# Reading a nanobody interface on E9imm, one variant at a time

A single tyrosine gives this binding site its character: an aromatic ring set in a loop, with exposed backbone on either side of it. The target is the E9imm peptide, whose name points to the bacterial immunity protein that neutralizes the toxin colicin E9. The binder is a nanobody, a single antibody domain that makes contact through three loops, CDR1, CDR2 and CDR3. Every structure here is a model, and every gain, loss or tie is a computed estimate, not a measurement.

Target sequence, E9imm (possibly one domain of it): MVDAAGVGRSEAVVLVQRIMDADYAAGSEADGWLDTLEGTLGCPSGYLSDLIFWPADGELSADEVVEKALAYRPVAL

Starting nanobody sequence: QVQLVESGGGLVQAGGSLRLSCAASGFTLNINLMAWYRQAPGKEREWVAAIPFVTNEPKYADSVKGRFTISRDNAKNTVYLQMNSLKPEDTAVYYCYVKSKDTYWGQGTQVTVSA

Structure prediction before any mutation:
Amino acid sequence: MVDAAGVGRSEAVVLVQRIMDADYAAGSEADGWLDTLEGTLGCPSGYLSDLIFWPADGELSADEVVEKALAYRPVAL
Amino acid sequence: QVQLVESGGGLVQAGGSLRLSCAASGFTLNINLMAWYRQAPGKEREWVAAIPFVTNEPKYADSVKGRFTISRDNAKNTVYLQMNSLKPEDTAVYYCYVKSKDTYWGQGTQVTVSA
């Protein structure tokens, strides 16, 4: 179970770190983790992969990636 | 032993095409991403194109969109950069970049585009 109280944050950081460390069985497994994390953290498809793999602003730590994802604010209806 | 073998550089006239390749070998961990960077004399190294091996969704710098295509061989740790409609501004040393747990750079291949 994931929520903003930090329990889901710790688990998300572990998965992000595993992706950054190339610690997965196959790319499809890591892609599945990205899908799960995006759904759980409430950010759009591709947001986490851009933060992890896209070097636009320099490398982020796993903690920073999760922090940015939790800070994501979609346009309200 | 990790090895990056770059090839495909050379001299070409403006409007021409070149295809770069980079073969990565000796990795014991997964490769997260392969990319191309370039550096012109007196300038900082800049990112050109990347393909994450996790998502397989290529991304490009604005300066090369529509002219360059990055692709990978599904069976190998090899990427290609197809460079079309080349301009003199594309003249640079092109470096292969590999991100696994650690970062690895190729030695670079010269691309020269004459007017």

Numbering runs sequentially along each chain. The tyrosine is the target's Y24. In the starting model, the binder's N30 and N32 (CDR1) and V54 (CDR2) gathered around it. N30 used its side chain to hydrogen-bond the backbone of A22 and Y24, while N32 did the same with the backbone of I19 and M20 and also bonded to Y24 itself. A second patch, the target's F53 and W54, lay against the binder's L33, W47, P52 and K59. Two charged contacts completed the picture: K59 formed a salt bridge with the target's D50, and K101 (CDR3) packed on its D21.

Each variant below was compared with the reference, meaning the best design so far. The starting nanobody was the first reference.

## 1. N30M/T55F

N30M replaced the CDR1 asparagine that bonded to the backbone of A22 and Y24. T55F changed a CDR2 threonine that made only light contact with the target's D31, L34 and S49. The variant had a large predicted loss, and the reference stayed. Neither new side chain could be placed reliably. One likely factor is that methionine cannot replace asparagine's side-chain hydrogen bonds, though the two mutations were not separated.

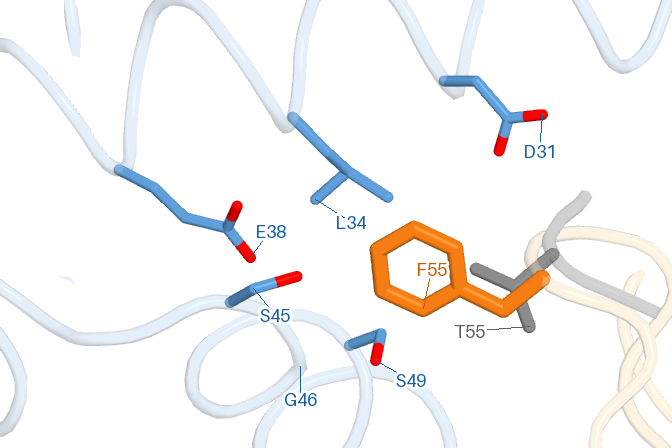
Close-up of T55F, with the old side chain in gray, the new one in orange and the target's D31, L34, E38, S45, G46 and S49 in blue. Only one of the repeated predictions is pictured each time, with dashes for its possible hydrogen bonds; the text goes by what most predictions agree on, which may be fewer bonds.

## 2. V54M/K101R

V54 sat in CDR2 against the target's Y24, A30, D31 and F53. V54M put a longer, more flexible side chain there, while K101R kept the positive charge that faced D21. This variant scored far below the reference, which was retained. The model gave no dependable position for either residue. Methionine may have fitted the compact valine site poorly, but the arginine could equally have contributed.

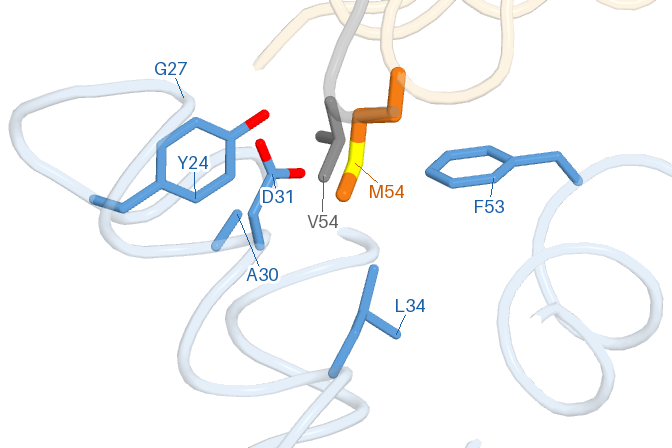
Close-up of V54M with the target's Y24, G27, A30, D31, L34 and F53.

## 3. T55P/K101Y

T55P placed a proline at the lightly touching CDR2 position, and K101Y exchanged the lysine on D21 for an aromatic residue. The prediction was a steep loss, so neither mutation was kept. The new contacts could not be read with confidence. Tyrosine lacks the positive charge that lysine offered to acidic D21, which may explain part of the drop.

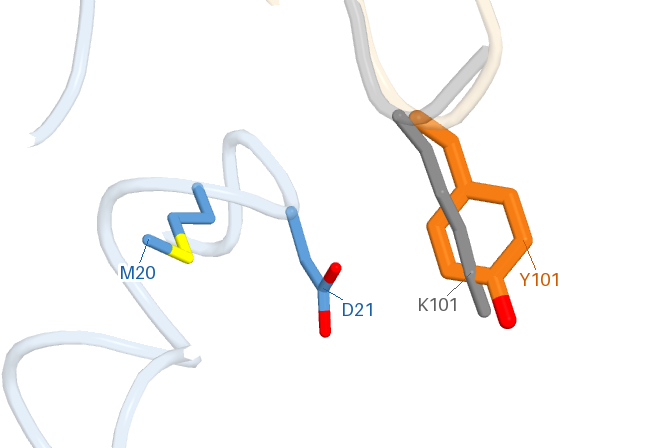
Close-up of K101Y with the target's M20 and D21.

## 4. N30D

This variant carried one mutation. N30D kept nearly the same size and shape but turned a neutral side chain into a negative one, at the position that bonded to the backbone of A22 and Y24. It was predicted to be far worse, and N30 remained in the reference. No trustworthy placement emerged for D30. Because the target is rich in acidic residues, an added negative charge was probably unwelcome.

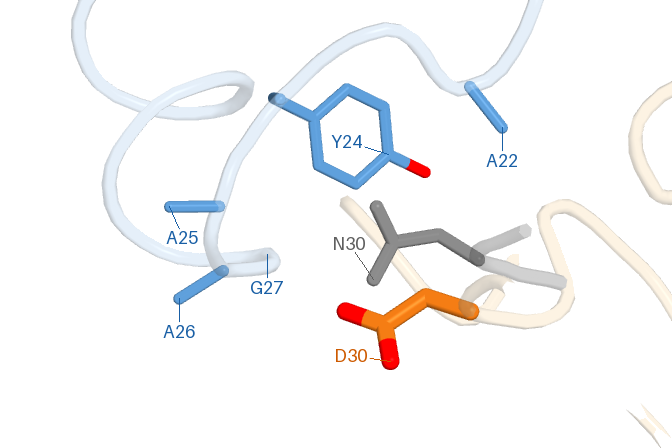
Close-up of N30D with the target's A22, Y24, A25, A26 and G27.

## 5. I31M/S100A

Both original residues were marginal. I31, in CDR1, lightly touched the target's Y24, and S100, in CDR3, grazed M20 and A22. I31M kept a hydrophobic side chain; S100A removed a hydroxyl. Even so, the predicted loss was large, and the reference did not change. The new side chains had no reliable pose, and such slight starting contacts do not explain the size of the effect.

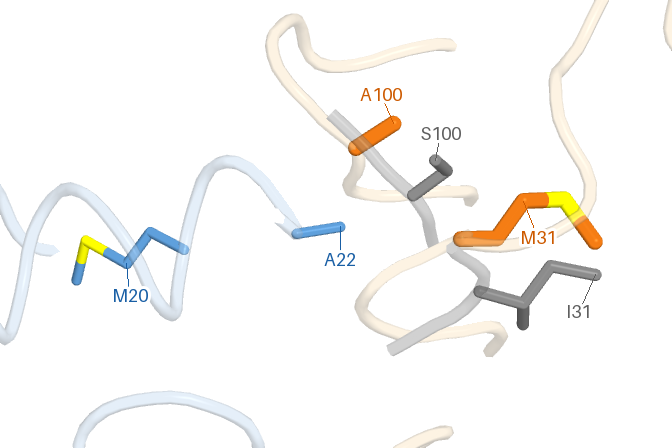
Close-up of S100A and I31M with the target's M20 and A22.

## 6. K59E/K99I

K59, in CDR2, paired with the target's D50 and packed on W54. K59E reversed its charge. K99I removed a second lysine, one in CDR3 that lay lightly against the target's E59. The variant fell far short of the reference and was set aside. Its interface could not be modelled with confidence. The simplest inference is that a glutamate near D50 replaced attraction with repulsion, although K99I may have added to the loss.

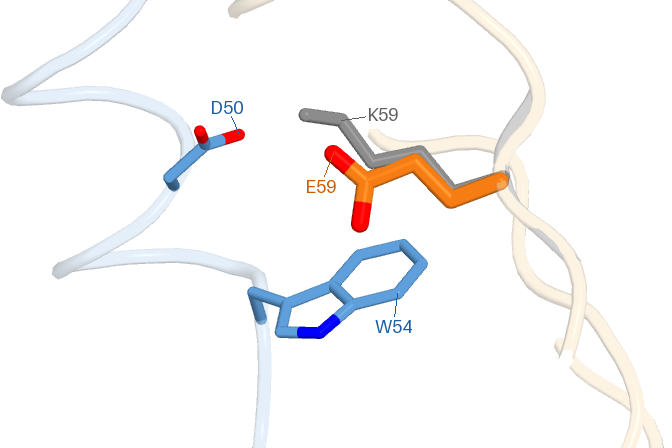
Close-up of K59E, with the variant laid onto the earlier design's pose, and the target's D50 and W54.

## 7. D102E

D102, in CDR3, had no steady contact with the target. D102E lengthened the side chain by one carbon and kept its negative charge. The predicted result was a tie, and D102 stayed in the reference. The glutamate found no steady contact either, which fits a conservative mutation away from the working interface.

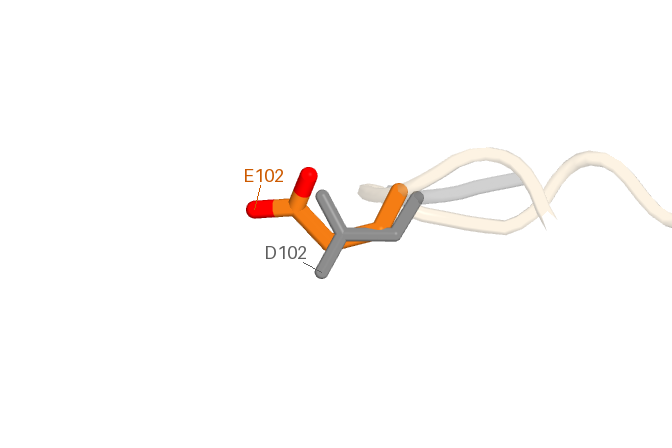
Close-up of D102E, where no target residue is close enough to be drawn.

## 8. V54D/T55G

This variant altered two neighbors in CDR2. V54D put an acid where valine had packed on Y24, A30, D31 and F53, and T55G removed the side chain that brushed D31, L34 and S49. The outcome was a clear predicted loss, though not among the most severe, and the reference held. Neither residue was placed with confidence. A negative charge close to the target's D31 was probably unfavorable; the share due to T55G is unknown.

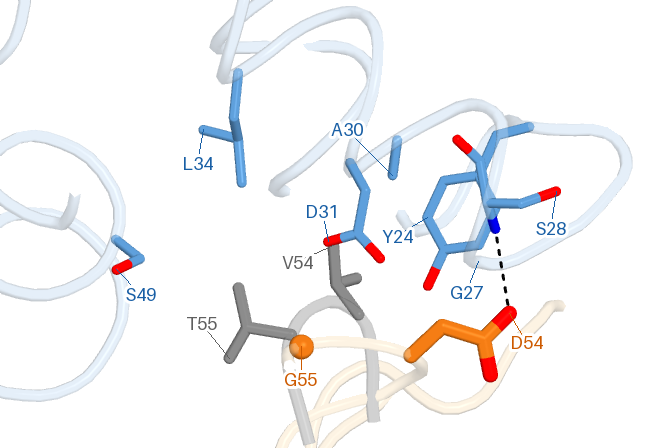
Close-up of V54D and T55G with the target's Y24, G27, S28, A30, D31, L34 and S49.

## 9. N30Q/I31Q

N30Q kept the amide group but added a carbon at the position bonding to the backbone of A22 and Y24. I31Q replaced a hydrophobic residue beside Y24 with a polar one. The variant was predicted to be far weaker than the reference, which carried on unchanged. The new contacts were too uncertain to interpret. Glutamine can form hydrogen bonds much as asparagine does, so the known contacts do not say why the pair failed to hold its score.

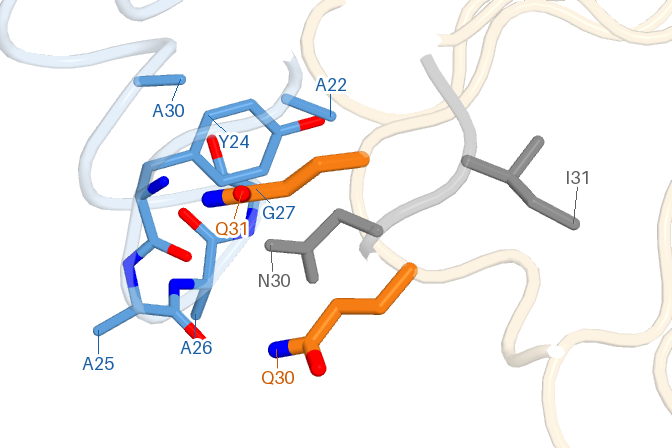
Close-up of N30Q and I31Q, with the variant laid onto the earlier design's pose, and the target's A22, Y24, A25, A26, G27 and A30.

## 10. Y97F/S100R

Y97F removed a hydroxyl from a CDR3 tyrosine that lightly touched the target's E59. S100R put a long, positively charged side chain beside M20 and A22. The prediction was a heavy loss, and both original residues stayed. No firm pose was available for the replacements. With only slight contacts to begin with, the cause remains open.

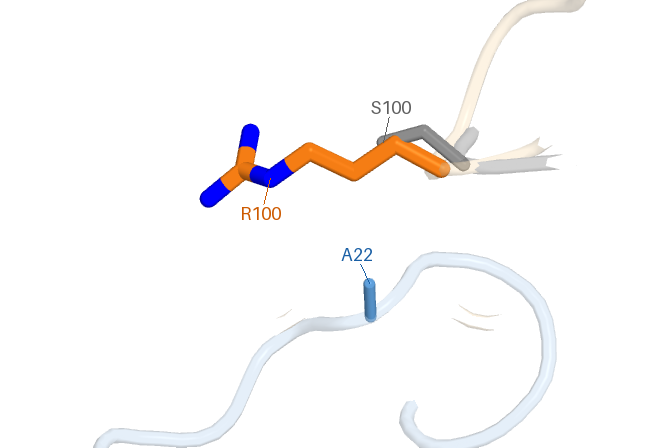
Close-up of S100R with the target's A22.

## 11. V54F/S100M

V54F introduced a large aromatic ring where valine had packed on Y24, A30, D31 and F53. S100M enlarged the CDR3 residue near M20 and A22. The variant scored far below the reference, so neither mutation was carried forward. The model could not settle either side chain. Phenylalanine was perhaps too bulky for the space valine had filled, but S100M clouds that reading.

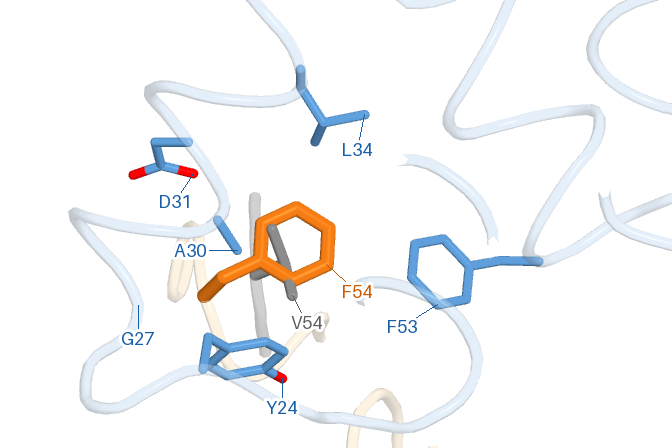
Close-up of V54F with the target's Y24, G27, A30, D31, L34 and F53.

## 12. N32D/V54G

N32 was the busiest CDR1 residue: its side chain bonded to the backbone of I19 and M20 and to Y24, and it packed on A22 and F53. N32D made it acidic, while V54G stripped the side chain from the CDR2 valine. A plain predicted loss followed, and the reference was kept. The altered contacts were not resolved. Glycine has no side chain with which to replace valine's packing, one probable cost among others.

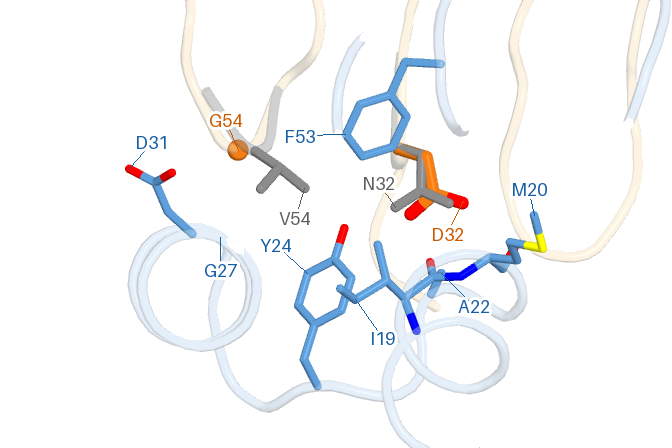
Close-up of N32D and V54G, with the variant laid onto the earlier design's pose, and the target's I19, M20, A22, Y24, G27, D31 and F53.

## 13. N32S/S100N

N32S kept a polar group at that same CDR1 position but shortened the side chain. S100N enlarged the small CDR3 residue near M20 and A22. This pair was predicted to be much worse, leaving the reference in place. Neither replacement had a dependable pose. Serine may have been too short to maintain all of asparagine's bonds, though S100N was not tested apart from it.

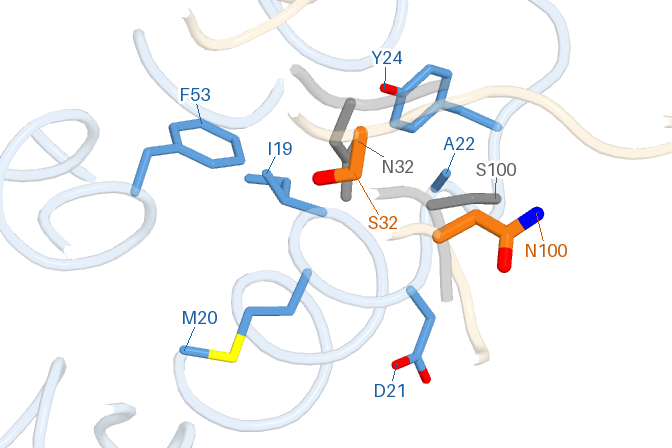
Close-up of N32S and S100N with the target's I19, M20, D21, A22, Y24 and F53.

## 14. N30I/S100Y

N30I put a purely hydrophobic side chain where asparagine had bonded to the backbone of A22 and Y24. S100Y set a large aromatic residue beside M20 and A22. The computed loss was again large, and the reference survived. No interpretable contacts came from the model. Isoleucine's side chain cannot form hydrogen bonds, which likely hurt at position 30.

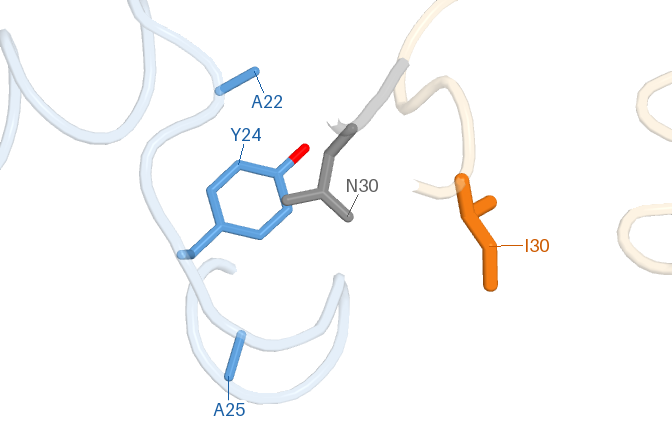
Close-up of N30I, with the variant laid onto the earlier design's pose, and the target's A22, Y24 and A25.

## 15. T55L/S100E

T55L offered a greasier side chain to the target's D31, L34 and S49, and S100E brought a negative charge to the CDR3 position near M20 and A22. The variant ranked far under the reference and was not adopted. Its side chains could not be located with confidence. Both original contacts were light, so they do not account for so large a predicted drop.

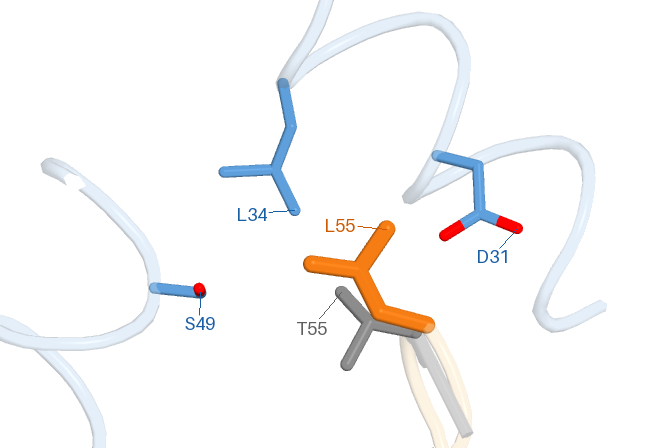
Close-up of T55L with the target's D31, L34 and S49.

## 16. P52N

P52, in CDR2, packed on the target's F53. P52N, made alone, exchanged a rigid, nonpolar residue for a polar one. The variant had a clear predicted gain and became the new reference, so N52 was carried forward. N52 still packed on F53. Since the contact was the same in kind, it does not reveal where the improvement came from.

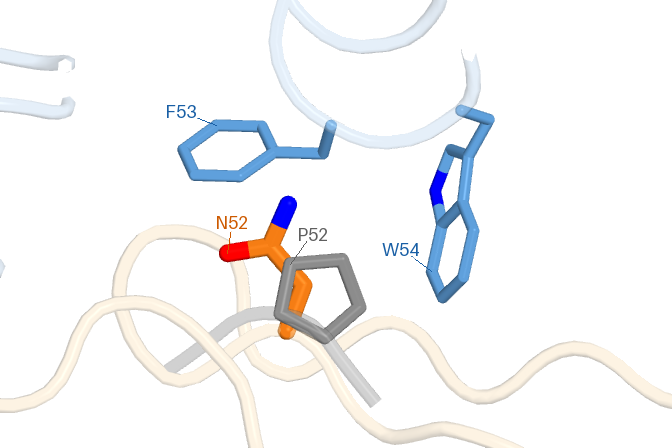
Close-up of P52N with the target's F53 and W54.

## 17. L33M/K59R

L33, in CDR1, packed on the target's F53 and W54 in the N52 reference. L33M swapped one hydrophobic side chain for a more flexible one. K59R kept a positive charge at the residue paired with D50 and resting on W54. The variant scored clearly above the reference, and both mutations were carried forward. M33 still packed on F53 and W54, and R59 kept both the salt bridge and the packing. Preserved chemistry fits a tolerated change, but does not show which mutation brought the gain.

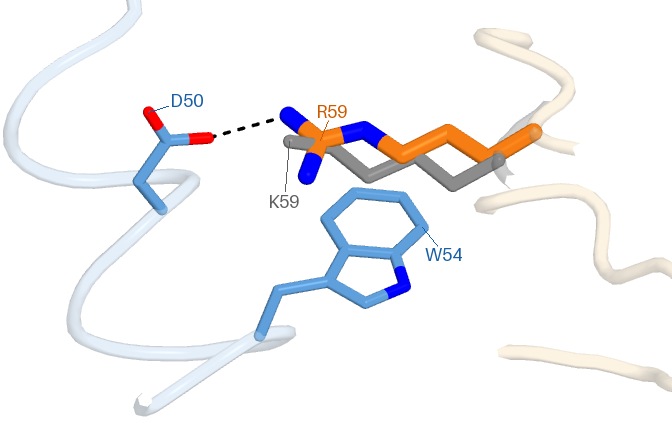
Close-up of K59R with the target's D50 and W54.

## 18. T55S/K101Q

T55S trimmed a methyl group from the lightly touching CDR2 residue. K101Q replaced the lysine on D21 with a neutral side chain of similar reach. The result was a definite predicted loss, and the reference stayed as it was. S55 had no steady contact, while Q101 still packed on D21. Losing the positive charge beside that acid may have mattered more than losing touch with it, though T55S could also have contributed.

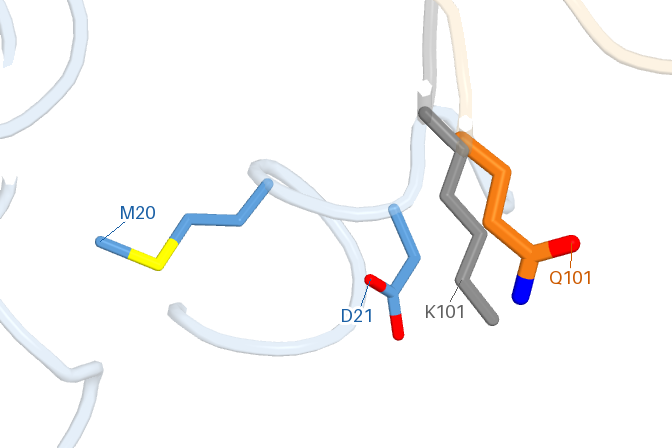
Close-up of K101Q with the target's M20 and D21.

## 19. N30K/P58I

N30K put a long, positively charged side chain at the CDR1 position that bonded to the backbone of A22 and Y24 and packed on both residues. P58I changed a CDR2 residue with no steady target contact. The variant had a clear predicted gain and became the reference with both mutations. K30's side chain bonded to the backbone of A25, its own backbone bonded to that of A22, and it packed on A22, Y24 and A25. Elsewhere, the binder's E57 now packed on W54. The positive charge probably suited this acidic target, but the contribution of P58I is unresolved.

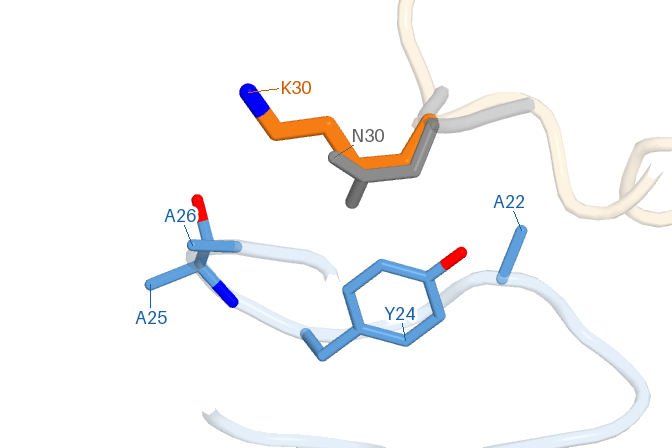
Close-up of N30K with the target's A22, Y24, A25 and A26.

## The final design

The best design was this last variant, combining N30K, L33M, P52N, P58I and K59R. It was predicted to be far better than the starting nanobody, with moderate confidence in its modelled interface.

Final nanobody sequence: QVQLVESGGGLVQAGGSLRLSCAASGFTLKINMMAWYRQAPGKEREWVAAINFVTNEIRYADSVKGRFTISRDNAKNTVYLQMNSLKPEDTAVYYCYVKSKDTYWGQGTQVTVSA

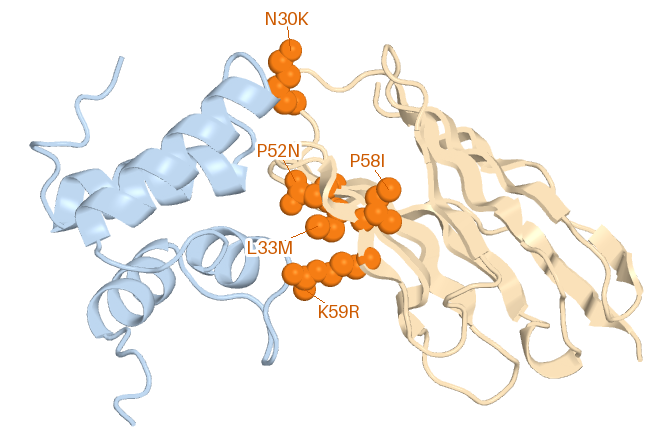
The whole final complex, with the target in pale blue, the binder in pale orange and the side chains that differ from the start shown as orange spheres.

## What E9imm wants from a binder

Around Y24, the predictions favor a CDR1 that reaches the target's backbone. Position 30 did best with lysine, tested alongside P58I. Aspartate lost heavily on its own, and methionine, isoleucine and glutamine did so in pairs. Position 32 is best left as asparagine, whose side chain serves I19, M20 and Y24; aspartate and serine both appeared in losing pairs. Valine is the safest choice at 54, since larger, acidic and absent side chains all came with losses, though never alone.

On the F53 and W54 patch, position 33 should stay hydrophobic, and asparagine is favored at 52, the clearest single gain. Position 59 needs a positive charge for D50: arginine featured in a gain and glutamate in a large loss. Lysine remains the best-supported residue at 101, facing D21. Even arginine lost there, but beside V54M, so it is not ruled out.

Positions 55 and 100 touched the target only lightly, yet every variant that changed them lost. Their partners blur the lesson, so caution is wiser than a firm rule. Position 102 tolerated glutamate and seems to matter little. One loose end is the binder's E57, which bonds to and packs on W54 but also brings a negative charge close to D50. Above all, the predictions advise against adding acids where the binder meets this acidic surface.